# A nanobody against a helix and sheet of acylphosphatase

A glutamate stands on a helix of bacterial acylphosphatase, with leucines beside it and a β-sheet close by. That patch is our site. All structures and binding effects here are computed by a model that predicts and scores the interface, and none is measured.

Here is the target: MQGAVLIEARRIRVTGRVQGVGFRYFSCEQARRQGLLGWVQNEPDGAVTGWLQGNTEAVQRMLLWLEQGPDAARVLLLEVETCELDPGLQGFDIRR

And here is the starting nanobody: EVQLVESGGGLVQAGGSLRLSCVASGIDFSRAYLAWYRQPPGNERDWVATILRTGTDYADSVKGRFTVSRDNAKNTLYLQMNSLEPEDTATYYCWDFTNEIWGQGTLVTVSS

Backbone model:
């Protein structure tokens, strides 16, 4: 790497059949394999939300995975929003 | 064999528009995960935009000016570039995340 590593943050929201199908577990596993910081969380309305923070390639590959999800999931929509970095993140966790 | 071929580059005045194409072969295009990258002269290759099945993502520097889209019938990924500035001058590459393959690139030069 000759220049500064670009670190980006994205807030995500996944809609569809995404709760009760292992989505958070496999998302967390995948995010850790990609070296990402952040979290995923079930929402009361049935969606899964999360925070992805890391280098551009890792974030983009994670978005690809999130649109597919595990076999039991049916992802209807992935929404992505640019965020400012959260310097307090230590790893990638399942919330709630 | 997977191949990506970019086209549509050229010389354009600042403030102008240009539409790039990336024709893909050897892949299931409707399920492909594709991106645009660019390499300014003398610099590293920078990510520009990603097209997903249900979503898109853009680098901050191009958001609102560039739009990525696809035509599955033509196996073609597009990059519509509006409000071009000299700093958009670069060779633009198509990237396939799944097969990890680049196209050959198409040069865009934006003059003031």
């Amino acid at each position: 790497m000759q220049g500064a590593v670009l670190i980006e943050a994205r807030r995500i929201r996944v809609t569809g059949r995404v709760q009760g199908v292992g989505f958070r577990y496999f998302s967390c596993e995948q995010a850790r394999r990609q070296g990402l910081l952040g979290w995923v969380q079930n929402e009361p309305d049935g969606a899964v939300t999360g925070w992805l923070q890391g280098n551009t390639e890792a974030v983009q590959r994670m978005l690809l995975w999130l649109e597919q999800g595990p076999d039991a999931a049916r992802v209807l929509l992935l929404e992505v929003e640019t965020c400012e970095l959260d310097p307090g993140l230590q790893g990638f966790d399942i919330r709630r | 064999e997977v191949q990506l071929v970019e086209s549509g580059g050229g010389l354009v005045q600042a403030g102008g528009s240009l539409r790039l194409s990336c024709v893909a072969s050897g892949i299931d295009f409707s399920r492909a995960y594709l991106a645009w990258y660019r390499q300014p002269p003398g610099n590293e290759r920078d990510w520009v935009a990603t097209i997903l099945r249900t979503g898109t993502d853009y680098a901050d520097s191009v958001k609102g000016r560039f739009t990525v889209s696809r035509d599955n019938a033509k196996n073609t990924l597009y990059l519509q570039m509006n409000s071009l500035e000299p700093e958009d001058t670069a060779t633009y590459y198509c990237w396939d995340f799944t097969n990890e393959i680049w196209g050959q690139g198409t040069l865009v030069t934006v003059s003031s």

We number sequentially along each chain, without an antibody scheme. The glutamate is the target's E67, and the binder meets it with CDR2. Each design makes one substitution in the parent sequence, meaning the best design so far.

## The helix face

We begin with F97Y in the binder's CDR3. F97 rests against the target's Q60, R61 and L64, and its backbone hydrogen-bonds to R61. The model predicts improved binding, so Y97 enters the parent sequence. Of those contacts, tyrosine keeps only L64. Its hydroxyl may suit a partly exposed position, but the contacts do not explain the gain.

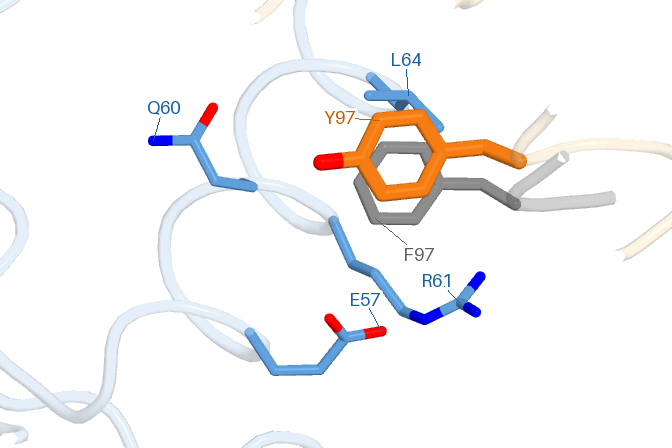
F97Y beside the target's E57, Q60, R61 and L64, with the old side chain gray, the new one orange and target residues blue. The close-ups each come from a single predicted structure, whose polar contacts are dashed; the text goes by what most predictions agree on, which may be fewer bonds.

Now we evaluate T50L in CDR2, where the binder's threonine hydrogen-bonds to the target's Q60. The result is predicted to bind far more loosely than the parent sequence. Leucine reaches the target's L63 and L64 but cannot make that bond, and the binder's D57 loses its own bond to Q60. The extra hydrophobic contact seems a poor trade for a snug polar fit.

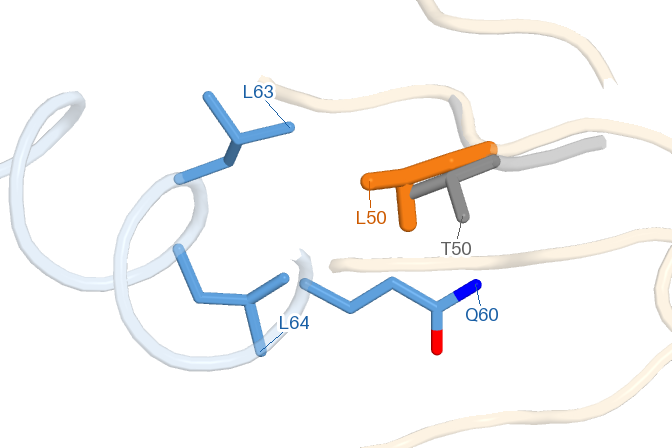
T50L with the target's Q60, L63 and L64.

## CDR2 between helix and sheet

The binder's G55 hydrogen-bonds through its backbone to the target's E67. If we make G55L, binding is expected to be much poorer. The model cannot place this binder with confidence. Glycine takes little room and allows unusual backbone angles, and this turn may need both properties.

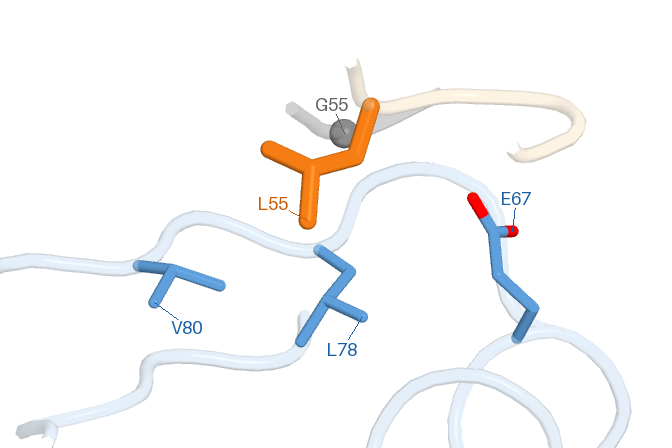
G55L with the target's E67, L78 and V80.

The binder's D57 forms a salt bridge with the target's R10, hydrogen-bonds to Q60 and touches L63 and V80. Consider D57P, which sharply worsens predicted binding. No reliable complex emerges. Proline removes the carboxylate and constrains the backbone, and either could be responsible.

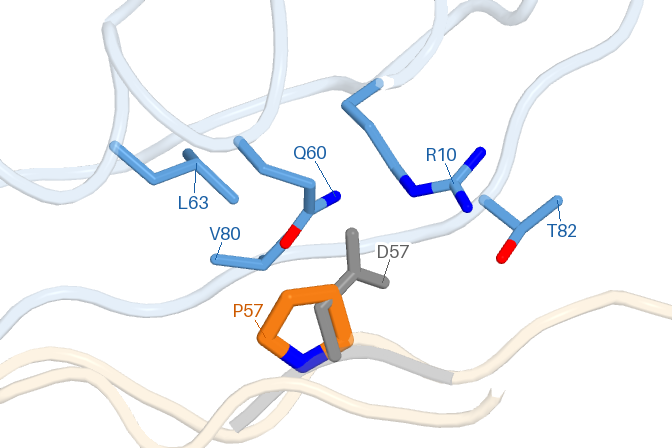
D57P laid onto the earlier design's pose, with the target's R10, Q60, L63, V80 and T82.

T50S takes us back to the binder's threonine that bonds to the target's Q60. The computed verdict is a large setback, and the binder's placement is uncertain. Serine still has a hydroxyl, so threonine's methyl group probably matters too.

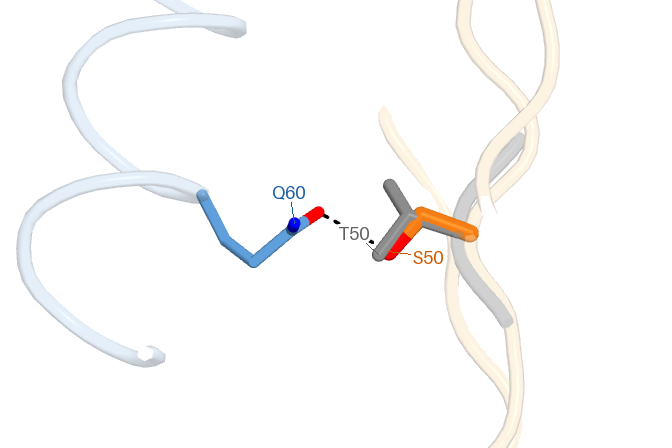
T50S with the target's Q60.

G55N puts a polar side chain on the binder's glycine, whose backbone bonds to the target's E67. Predicted binding goes down against the parent sequence. Asparagine bonds to the backbone of the target's L78, but both this position and the binder's T54 lose a bond to E67. Asparagine tolerates glycine-like backbone angles, which may be why it costs less than leucine.

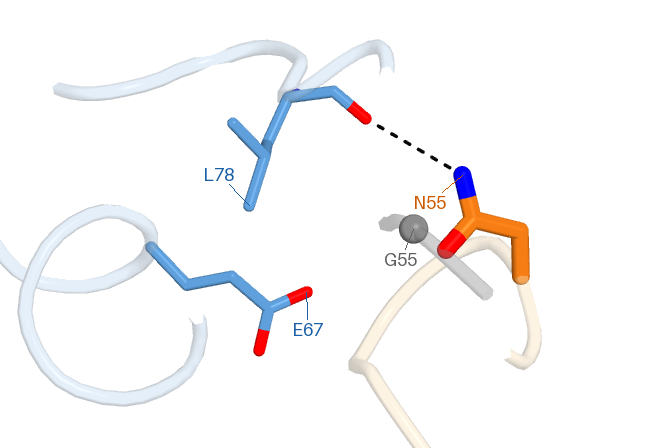
G55N with the target's E67 and L78.

## The flanks of CDR2

In the binder's CDR1, Y33 now lies against the target's L64 and Q68. For Y33F, the model predicts impaired binding. Phenylalanine retains L64 and loses Q68, which suggests that the hydroxyl helps the ring reach the polar end of the helix.

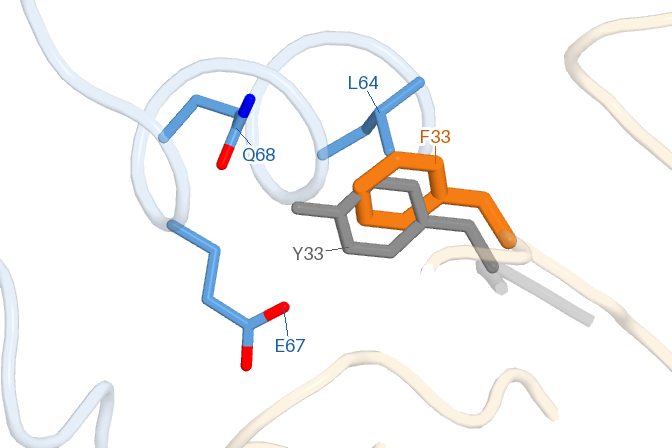
Y33F with the target's L64, E67 and Q68.

Next comes Y58E, at a binder residue whose backbone hydrogen-bonds to the target's R10 in the parent sequence. This design is a looser predicted binder. The backbone bond survives and the binder's D60 gains a salt bridge to R10, but Y33 loses the target's Q68 and G55 loses E67. Perhaps the ring supports the loop in a way glutamate cannot.

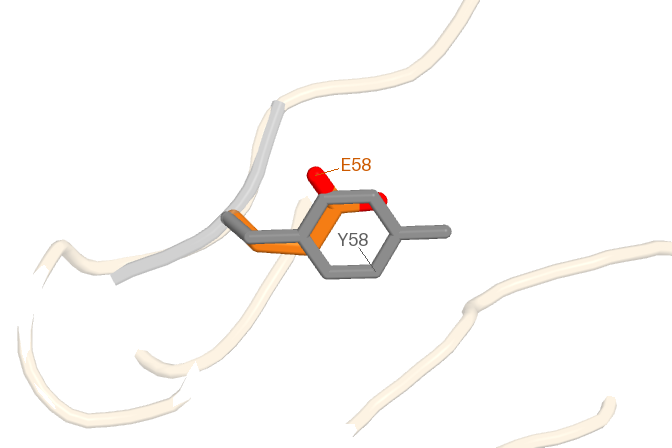
Y58E, with no target residue near enough to be drawn.

## The charged contacts and the loop between them

The binder's D57, as we saw, links the target's R10 and Q60. If it becomes asparagine, D57N, binding is likely to be far poorer, according to the model. No dependable binding geometry is found. Asparagine keeps nearly the same shape, so the charge opposite R10 is probably what both substitutions here lack.

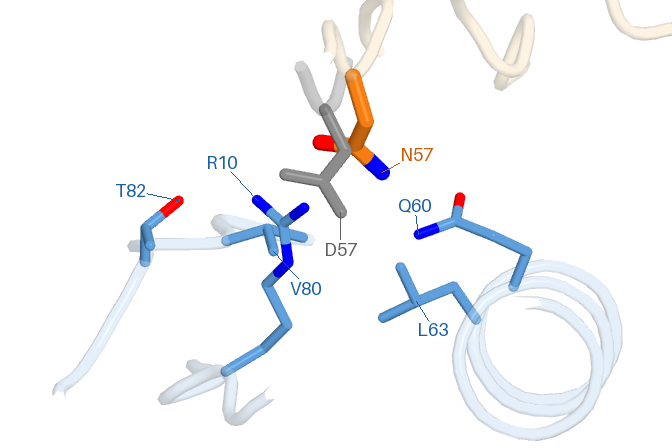
D57N with the target's R10, Q60, L63, V80 and T82.

The binder's R53 hydrogen-bonds to the backbone of the target's E67 and V75, while its own backbone also bonds to E67. Consider R53N, which greatly worsens modelled binding. The model settles on no convincing arrangement. Asparagine is presumably too short to span these partners, and it has no positive charge to offer E67.

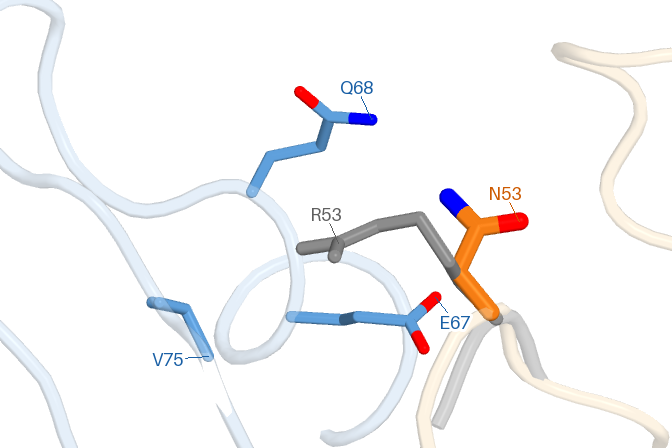
R53N with the target's E67, Q68 and V75.

T56L changes the binder's T56, which only grazes the target's V80. In summary, the prediction is an improvement, and L56 joins Y97 in the parent sequence. Leucine also just brushes V80. Nearby, though, the binder's R53 trades its backbone bond to E67 for side-chain packing and a salt bridge with it. The benefit may be indirect, through how the loop sits.

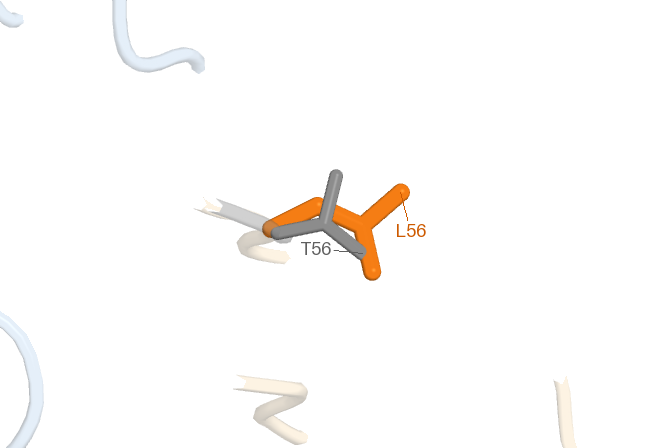
T56L, with no target residue near enough to be drawn.

## Around the helix leucines

The binder's L52 nestles against the target's L63, L64 and E67. With L52Y, computed binding falls far below that of the parent sequence. The complex can no longer be modelled with confidence. A long aromatic side chain probably overfills this space.

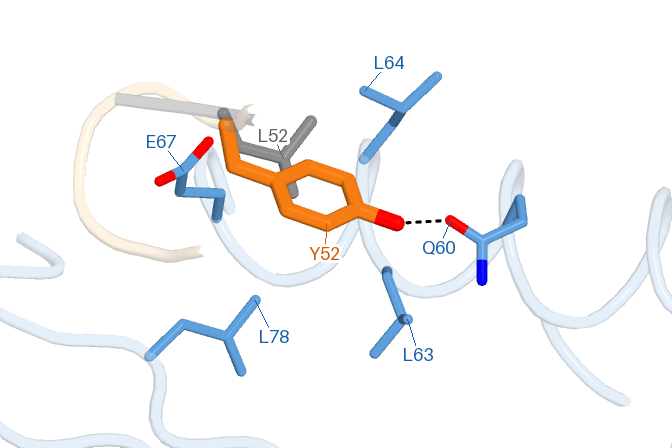
L52Y with the target's Q60, L63, L64, E67 and L78.

Y33R replaces a binder ring that now touches the target's L64, E67 and Q68. The model's output is impaired binding. Arginine keeps only L64 and forms no salt bridge with E67, while the binder's R53, T54 and G55 each lose a polar contact with that glutamate. As with phenylalanine, the position seems to miss tyrosine's combination of ring and hydroxyl.

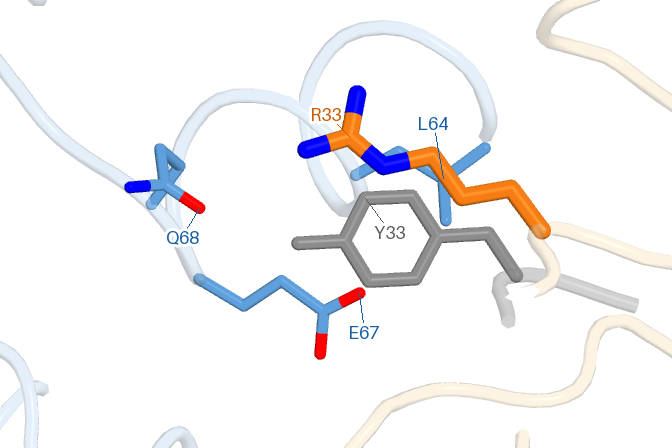
Y33R with the target's L64, E67 and Q68.

We evaluate T50S again, now alongside L56, with the binder's T50 still bonded to the target's Q60. It is predicted to bind far more loosely than the parent sequence. This time serine keeps the bond, yet the binder's L52 loses the target's L64 and Y33 loses E67. So the bond alone is insufficient, and threonine's branched shape may help seat its neighbours.

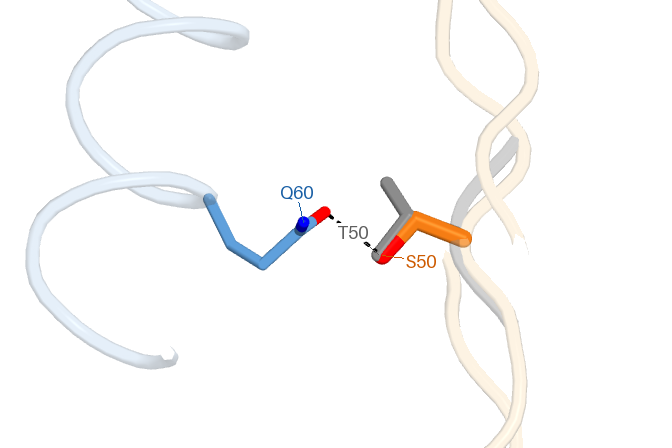
T50S with the target's Q60.

## The CDR2 turn and its neighbours

G55F brings a ring to the binder's glycine, with its backbone bond to the target's E67. If we make it, binding is expected to be much poorer. The model finds no trustworthy placement. All three replacements fit the idea of a tight turn with little room for a side chain.

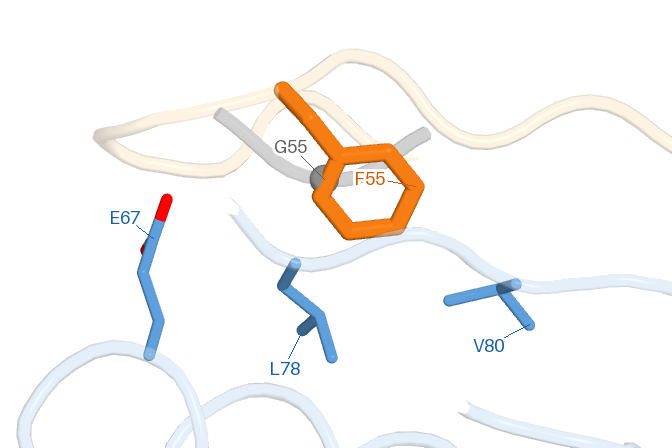
G55F with the target's E67, L78 and V80.

Consider L52I, at the binder's leucine that meets the target's L63, L64 and E67. It severely worsens predicted binding, leaving the docking uncertain. Isoleucine has the same volume but branches nearer the backbone. Together with tyrosine, this points to shape mattering beyond hydrophobicity.

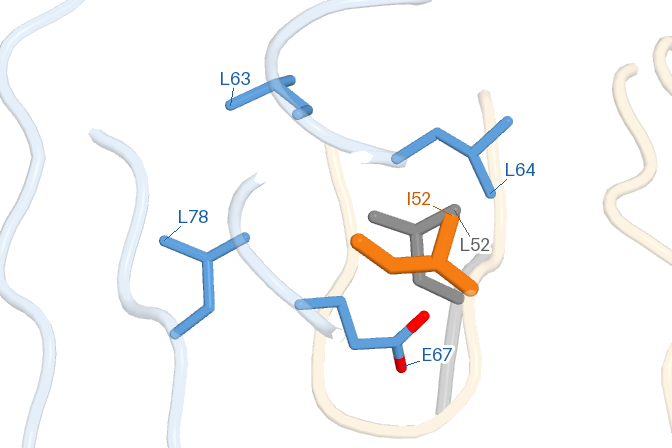
L52I with the target's L63, L64, E67 and L78.

## The aromatic positions on either side

Y97N shortens the binder's CDR3 side chain that covers the target's L64. The computed summary is a large setback. Asparagine hardly reaches L64, and the binder's R53 loses its salt bridge to E67. Since phenylalanine and tyrosine both cover that leucine, a broad ring is probably what this position needs.

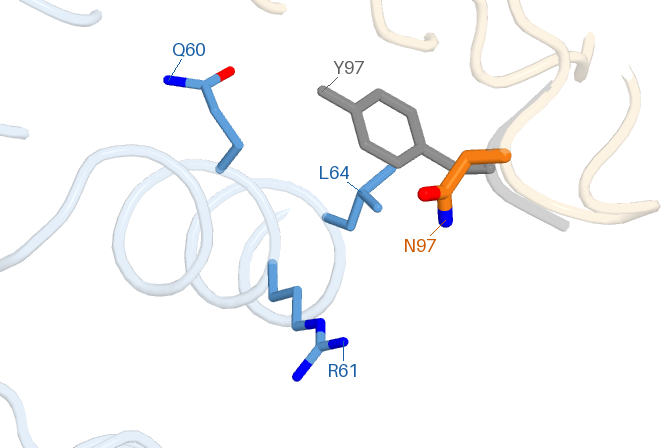
Y97N with the target's Q60, R61 and L64.

Y58F removes the hydroxyl from the binder residue whose backbone bonds to the target's R10. Predicted binding goes up against the parent sequence, and we keep F58. The backbone bond remains and no new contact accounts for the gain. Set beside the glutamate result, this suggests that the ring is useful and the hydroxyl dispensable.

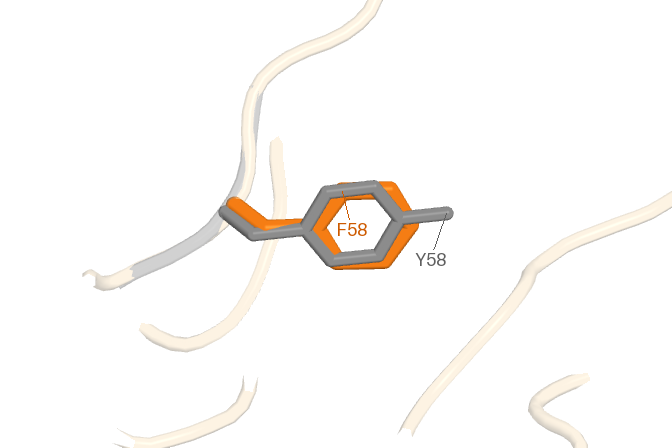
Y58F, with no target residue near enough to be drawn.

## What this target asks of a binder

The best design carries T56L+Y58F+F97Y. It is predicted to bind far better than the starting nanobody, with a confidently modelled interface.

Here is its sequence: EVQLVESGGGLVQAGGSLRLSCVASGIDFSRAYLAWYRQPPGNERDWVATILRTGLDFADSVKGRFTVSRDNAKNTLYLQMNSLEPEDTATYYCWDYTNEIWGQGTLVTVSS

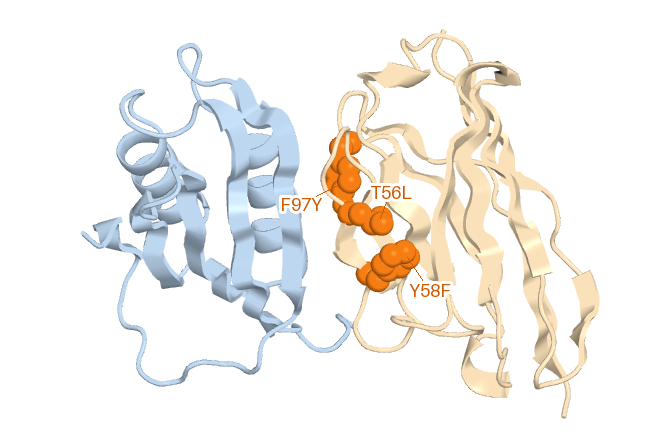
The final complex, with the target pale blue, the binder pale orange and the side chains changed by T56L+Y58F+F97Y as orange spheres.

The predictions favor a CDR2 that surrounds the target's E67, using a long, positive side chain at binder position 53, hydrogen bonds from T54 and a glycine at 55. They favor a negative charge at binder position 57, facing the target's R10, and threonine at 50, facing Q60. The target's L63 and L64 are best met by leucine at binder position 52, with tyrosines at 33 and 97 also covering L64.

At the periphery, the model prefers leucine at binder position 56 and phenylalanine at 58, although neither side chain makes much contact. It disfavors side chains at 55, loss of charge at 53 or 57, and replacing the rings at 33, 58 or 97 with polar, nonaromatic residues. In the core, even substitutions as conservative as T50S, L52I and D57N are predicted to be very costly.